Interviewer: The target is a type II toxin-antitoxin system RelE/ParE family toxin from Bacteroides: MARLKIVWTETATIVLRRILTFYRVRNGNSKYSRSIYTMINDVLKLVAKYPYIYKATSVPNIRVFHCDYFKVYYRVLEEYILVEAIFDTRQDPDKAPF

The starting antibody Fv, with chains H: and L: each numbered sequentially, is: VH: EVQLVQSGAEVKKPGSSVKVSCKASGGSFSDSLLSWVRQAPGQGLEWMGAIAPDIGIINYAQKFQGRVTITADESTSTAYMELSSLRSEDTAVYYCARFHLSRSGLAYWGQGTLVTVSS VL: NFMLTQPHSVSESPGKTVTISCTRSSGSIDYHYVQWYQQRPGSAPTTVIYEDNKRPSGVPDRFSGSIDSSSNSASLTISGLKTEDEADYYCQSQSNSPAGGVFGGGTKLTVL

Designer: All structures and binding effects here are model predictions, with nothing measured.

Interviewer: H:Ser102 only grazes target Tyr52, so if I introduce H:S102Y, does binding go down?

Designer: No, predicted binding goes up, and this mutant becomes the parent. The tyrosine finds no steady partner. Elsewhere, H:Ser32 gains a backbone hydrogen bond to target Tyr50 and H:Ile57 leaves Asp42, but the contacts don't clearly explain the gain.

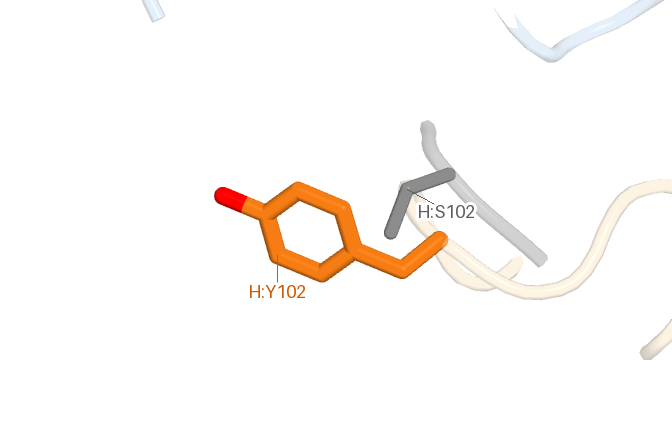
H:S102Y is shown with the old side chain gray and the new orange; target residues, otherwise blue, are too distant to draw. Each close-up shows one of several predicted models, with close polar atoms joined by dashes; the text counts only contacts that most of the models share.

Interviewer: H:Ser104 rests against target Ile53, L:Tyr31 against His66 and Lys71, and L:Pro98 against Asp42 and Val43. Might H:S104M, L:Y31S and L:P98M together bind more poorly?

Designer: Yes, poorer binding is expected. H:Met104 keeps Ile53, L:Met98 shifts to target Leu46, and L:Ser31 loses Lys71. Serine's short reach may contribute.

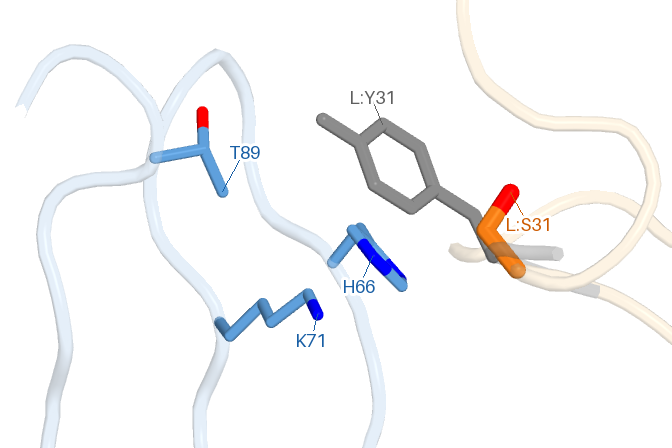
L:Y31S is shown with target His66, Lys71 and Thr89.

Interviewer: H:Leu33 grazes target Tyr50 and Ile53, H:Ile55 meets Lys49, and L:Tyr33 touches Lys55 and hydrogen-bonds to Ala56's backbone. Does the H:L33Y, H:I55P, L:Y33F mutant lose affinity?

Designer: Yes, a large loss is predicted. H:Tyr33 packs more extensively and H:Pro55 moves to target Lys45, while L:Phe33 lacks the hydroxyl that bonded Ala56. That missing bond or proline's rigidity could be responsible.

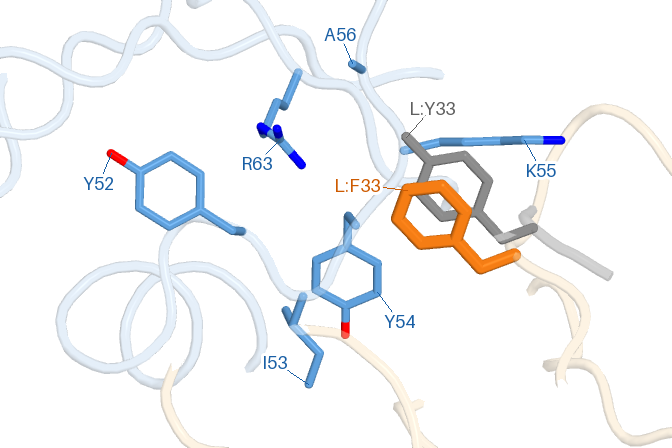
L:Y33F is shown with target Tyr54, Lys55 and Ala56.

Interviewer: H:Asp31 has a salt bridge to target Lys49 and a backbone bond to Tyr50; L:Ile29 brushes Lys55. What do H:D31N and L:I29V do to affinity?

Designer: They reduce predicted affinity. L:Val29 still brushes Lys55, while H:Asn31 trades the salt bridge for a hydrogen bond, suggesting that Lys49 prefers a charged partner.

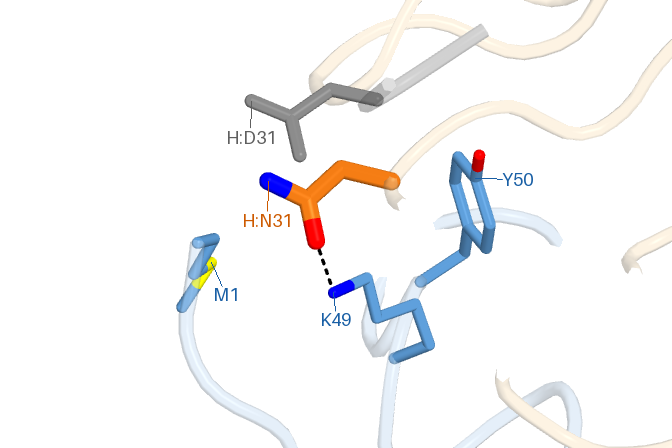
H:D31N is shown with target Met1, Lys49 and Tyr50.

Interviewer: H:Asp54 pairs with target Lys49 and bonds through its backbone to Arg3; L:Asp30's backbone bonds to Lys55. If I introduce H:D54Y and L:D30F, does binding go down?

Designer: Yes, predicted binding drops sharply. The antibody cannot be placed reliably, so new contacts are unknown. Removing two acids beside basic target residues plausibly weakens attraction.

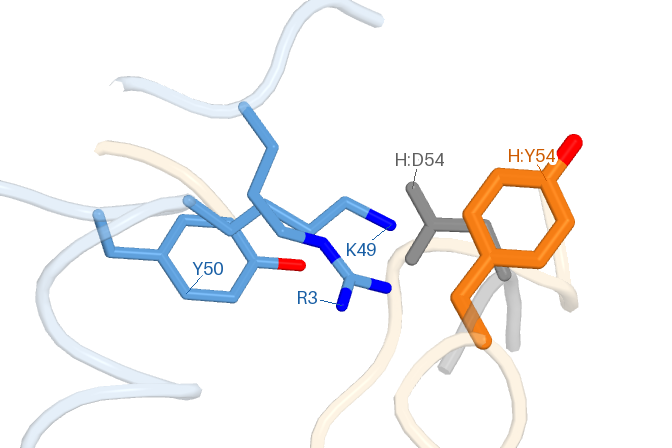
H:D54Y is shown with target Arg3, Lys49 and Tyr50.

Interviewer: L:Gln94 lies against target Tyr54, L:Asn96 skims Met39 and His66 through Asp68, and L:Ala99 grazes Leu46 and Tyr54. Might L:Q94V, L:N96Y and L:A99V weaken binding?

Designer: Yes, weaker binding is expected. L:Tyr96 takes over Tyr54, but neither valine holds a contact and the Ala56 bond disappears. Valine may be too short to replace glutamine.

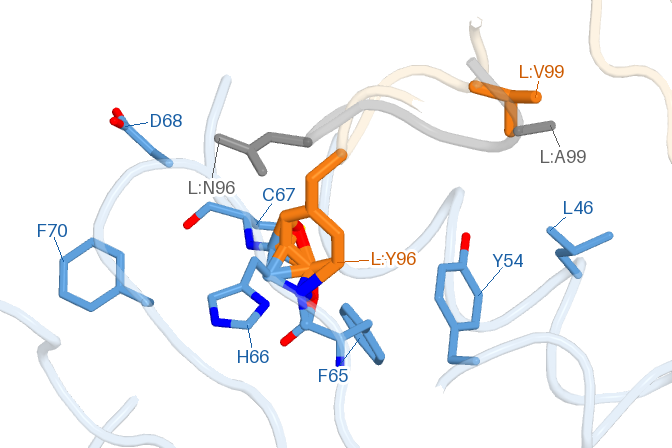
L:N96Y and L:A99V are shown with target Leu46, Tyr54 and His66.

Interviewer: L:Tyr31 touches target His66 and Lys71. Does the L:Y31H mutant lose affinity?

Designer: Yes, predicted affinity is lost. Histidine keeps His66 and even hydrogen-bonds to it, but gives up Lys71. As a lone substitution, it suggests that reaching Lys71 matters more than that extra bond.

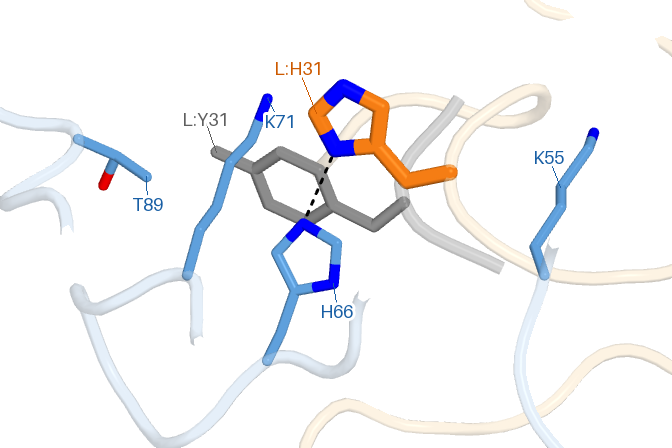
L:Y31H is shown with target Lys55, His66 and Lys71.

Interviewer: H:Ser32's backbone bonds to target Tyr50, and H:Ile55 leans on Lys49. What do H:S32T and H:I55F do to affinity?

Designer: They lower it in the model. Threonine preserves the bond, while phenylalanine leaves Lys49 for target Lys45 and Leu46. The ring may fit less well, though neither substitution is isolated.

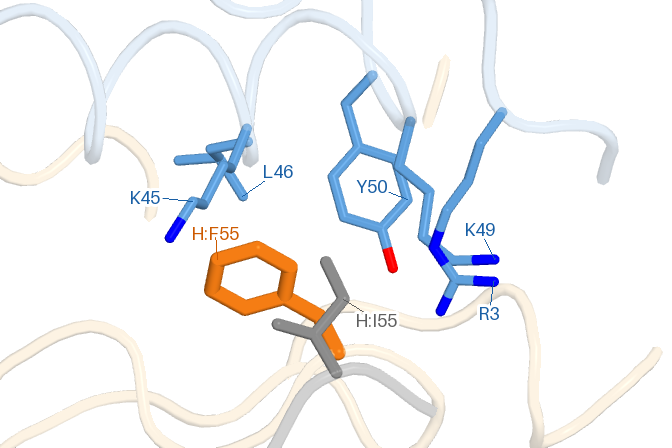
H:I55F is shown with target Lys45, Leu46 and Lys49.

Interviewer: L:Ile29 brushes target Lys55, L:Tyr33 holds Lys55 and Ala56, and L:Pro98 meets Asp42 and Val43. If I introduce L:I29W, L:Y33D and L:P98K, does binding go down?

Designer: Yes, it is predicted to fall steeply, with no dependable arrangement of the complex. Lost tyrosine contacts, tryptophan's bulk and a loop loosened without proline are all possible causes.

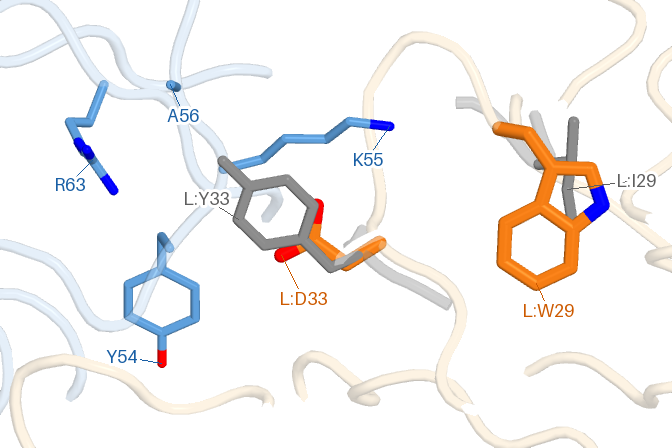
L:Y33D and L:I29W are overlaid on the parent's pose with target Tyr54, Lys55, Ala56 and Arg63.

Interviewer: H:Ser104 touches target Ile53, L:Asp30 bonds to Lys55, and L:Tyr31 spans His66 and Lys71. Might H:S104F, L:D30W and L:Y31H bind more poorly?

Designer: Yes, much poorer binding is expected. The first two positions keep their contacts, but L:His31 again misses Lys71, and L:Tyr33 loses Ala56. The added bulk may disturb neighboring residues.

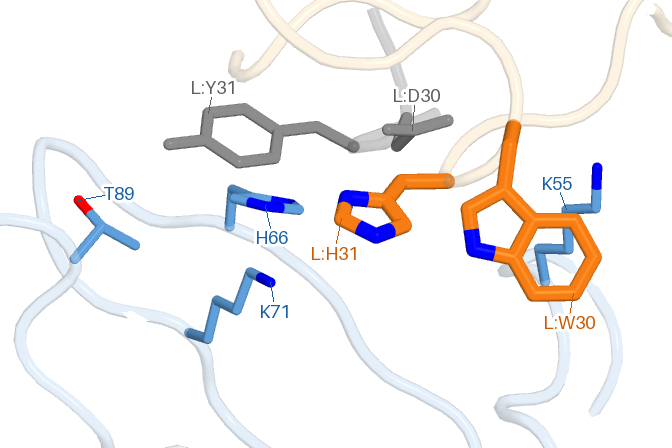
L:Y31H and L:D30W are shown with target Lys55, His66 and Lys71.

Interviewer: H:Ser30 skims target Lys49 and Tyr50, and L:Asp52 forms a salt bridge with Lys55. Does the H:S30D, L:D52S mutant lose affinity?

Designer: Yes, a great deal, by prediction. H:Asp30 gains a backbone bond to Lys49, but L:Ser52 has no lasting contact. Losing the salt bridge probably outweighs that gain.

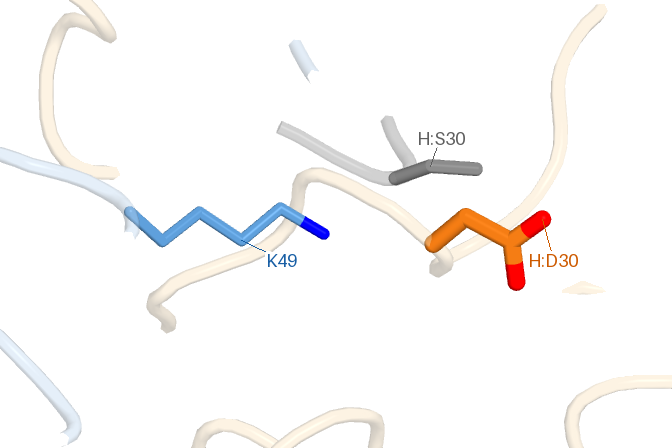
H:S30D is shown with target Lys49.

Interviewer: L:Tyr31 meets target His66 and Lys71, L:Tyr33 holds Lys55 and Ala56, and L:Asn96 skims the His66 region. What do L:Y31F, L:Y33L and L:N96V do to affinity?

Designer: They greatly reduce computed affinity. L:Phe31 keeps both partners and L:Val96 grazes His66. L:Leu33 sits against target Tyr54 and Lys55 without bonding Ala56, again suggesting that tyrosine's hydroxyl matters there.

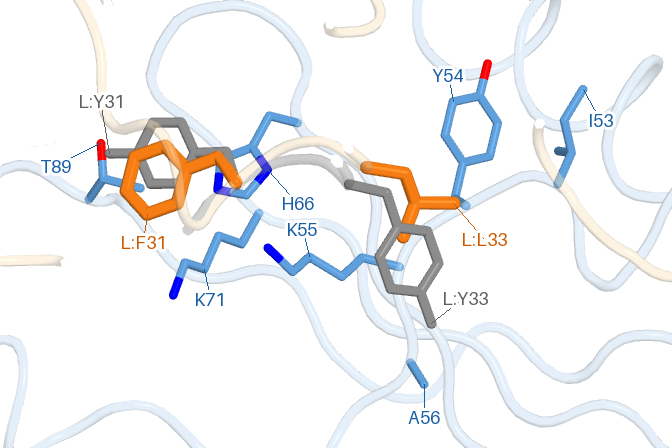
L:Y31F and L:Y33L are shown with target Lys55, Ala56, His66 and Lys71.

Interviewer: H:Ala52 sits against target Tyr50, so if I introduce H:A52L, does binding go down?

Designer: Yes, it drops in the model. Leucine adds contact with target Lys49, but the backbone bonds from H:Ser32 to Tyr50 and H:Asp54 to Arg3 vanish. The larger side chain may displace those loops.

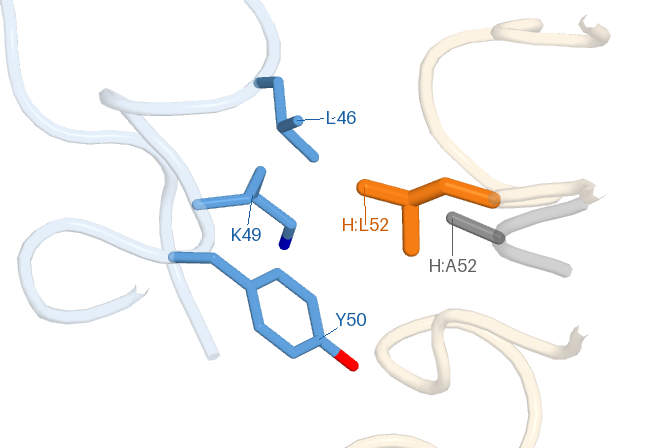
H:A52L is shown with target Leu46, Lys49 and Tyr50.

Interviewer: H:Leu101 rests on target Tyr50, and L:His32 just reaches Lys55 and His66. Might H:L101T with L:H32Y bind more poorly?

Designer: No, it is expected to bind better, and becomes the parent. H:Thr101 has no steady contact, whereas L:Tyr32 lies against target Tyr54 and His66 and bonds to His66's backbone. Its ring and hydroxyl plausibly help, though the credit cannot be divided.

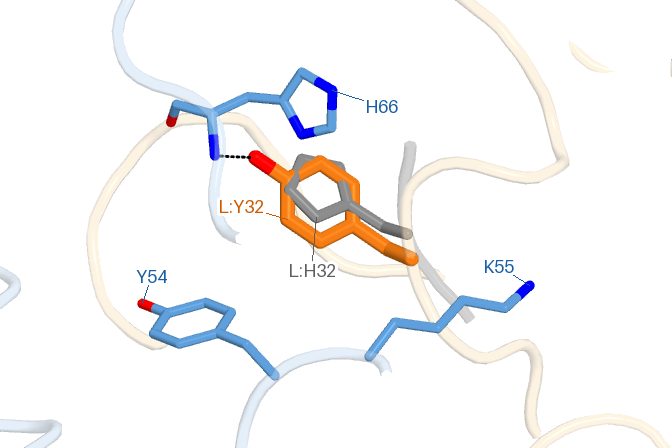
L:H32Y is shown with target Tyr54, Lys55 and His66.

Interviewer: L:Gly101 has no stable target contact. Does the L:G101E mutant lose affinity?

Designer: No, predicted affinity is about preserved, and the parent stays. Contacts shuffle elsewhere, but glutamate also finds no partner, which probably explains the tolerance.

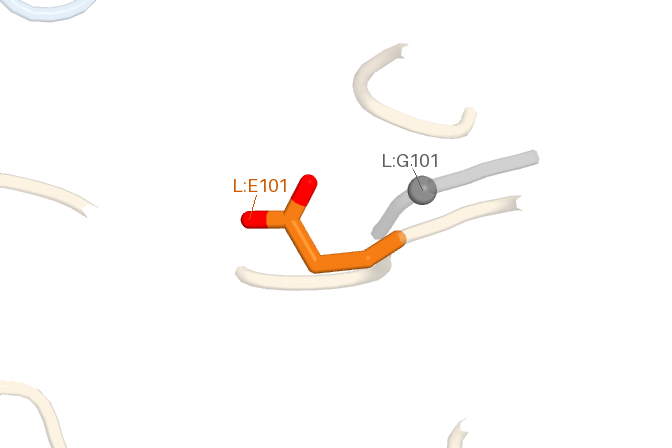
L:G101E is shown with no target residue near enough to draw.

Interviewer: H:Asp31 engages target Lys49 and Tyr50, L:Tyr31 meets His66 and Lys71, and L:Tyr33 holds Lys55 and Ala56. What do H:D31I, L:Y31S and L:Y33W do to affinity?

Designer: They cut predicted affinity severely. H:Ile31 disengages, L:Ser31 makes only glancing contacts, and L:Trp33 keeps just Lys55. The losses at Lys49, Lys71 and Ala56 probably add up.

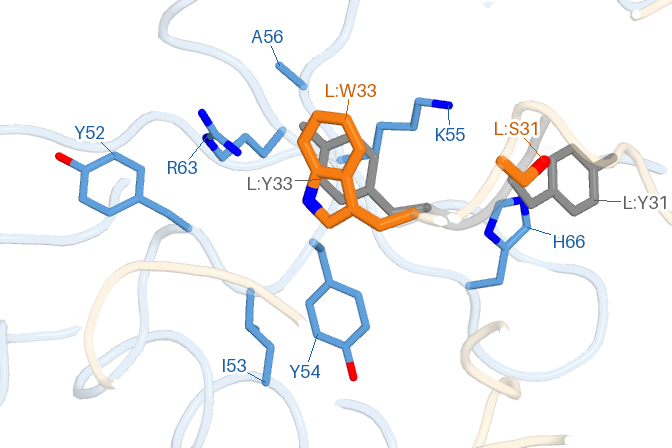
L:Y33W and L:Y31S are shown with target Lys55, Ala56 and His66.

Interviewer: H:Asp31 pairs with target Lys49, H:Tyr102 now rests on Tyr52, and L:Asn96 grazes His66. If I introduce H:D31F, H:Y102V and L:N96L, does binding go down?

Designer: Yes, modelled binding drops sharply. L:Leu96 nestles against target Met39, Val43, His66 and Cys67, but H:Phe31 loses its hold and H:Val102 merely brushes Met1. The added packing apparently cannot replace the salt bridge and aromatic contact.

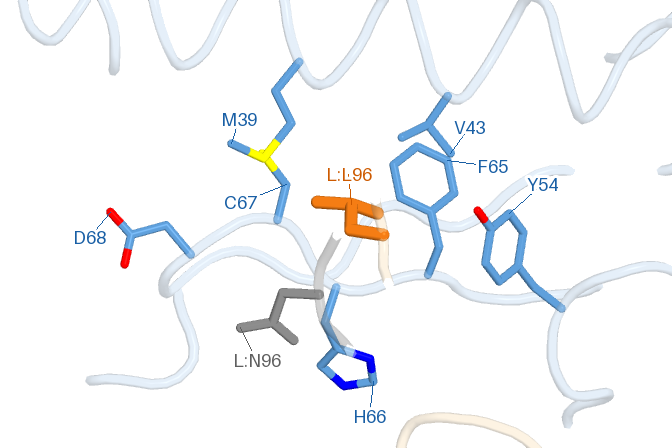
L:N96L is shown with target Met39, Val43, His66 and Cys67.

Interviewer: L:Tyr31 touches target His66 and Lys71, L:Ala99 grazes Leu46 and Tyr54, and L:Gly101 has no steady partner. Might L:Y31D, L:A99L and L:G101E bind more poorly?

Designer: No, better binding is expected, and all three are kept. L:Asp31 retains His66 and forms a salt bridge with Lys71, L:Leu99 presses against Leu46, and L:Glu101 stays unengaged. Since L:G101E alone changed little, charge pairing, hydrophobic packing or both probably explain the gain.

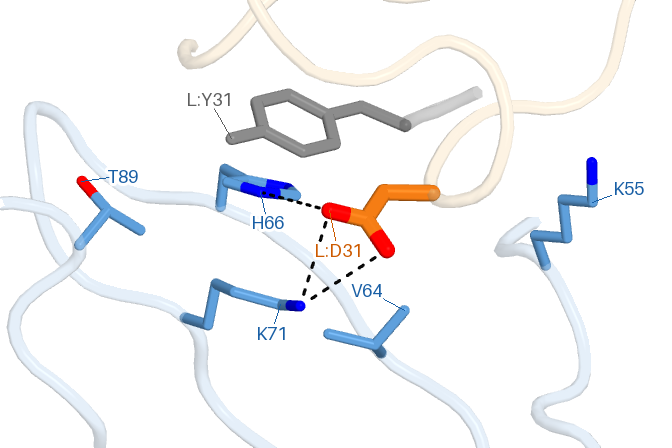
L:Y31D is shown with target Lys55, His66 and Lys71.

Interviewer: Which design is best overall?

Designer: That last mutant, predicted to bind far better than the start, with a confidently modelled interface. It carries H:L101T, H:S102Y, L:Y31D, L:H32Y, L:A99L and L:G101E: VH: EVQLVQSGAEVKKPGSSVKVSCKASGGSFSDSLLSWVRQAPGQGLEWMGAIAPDIGIINYAQKFQGRVTITADESTSTAYMELSSLRSEDTAVYYCARFHTYRSGLAYWGQGTLVTVSS VL: NFMLTQPHSVSESPGKTVTISCTRSSGSIDDYYVQWYQQRPGSAPTTVIYEDNKRPSGVPDRFSGSIDSSSNSASLTISGLKTEDEADYYCQSQSNSPLGEVFGGGTKLTVL

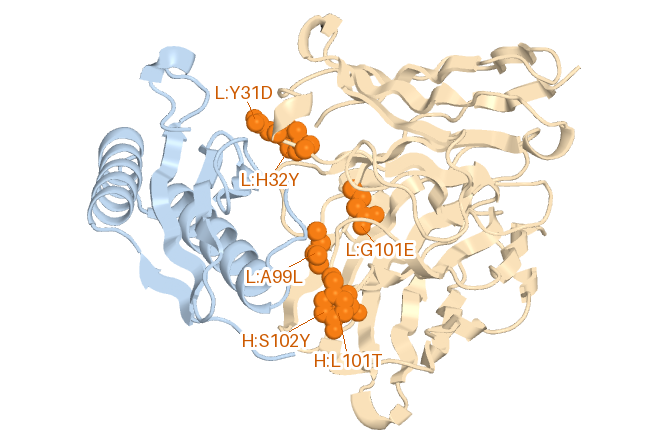
The final complex is shown with the target pale blue, the binder pale orange and the changed side chains as orange spheres.

Interviewer: What does this target want from a binder?

Designer: The predictions favor acids facing its basic residues: H:Asp31 at Lys49, H:Asp54 at Lys49 and Arg3, L:Asp52 at Lys55, and L:Asp31 at Lys71. They favor tyrosines that both pack and hydrogen-bond, with L:Tyr32 at target His66 and L:Tyr33 along Tyr54 to Ala56. H:Tyr102 also helps, for unclear reasons. Nonpolar H:Ile55, H:Ile57, L:Pro98 and L:Leu99 cover the target's helical face from Met39 to Lys49.

They disfavor enlarging H:Ala52 to leucine, and mutants that remove those salt bridges, replace L:Tyr33 or abandon target Lys71. Extra packing alone does not reliably improve predicted binding when polar contacts are lost along the way.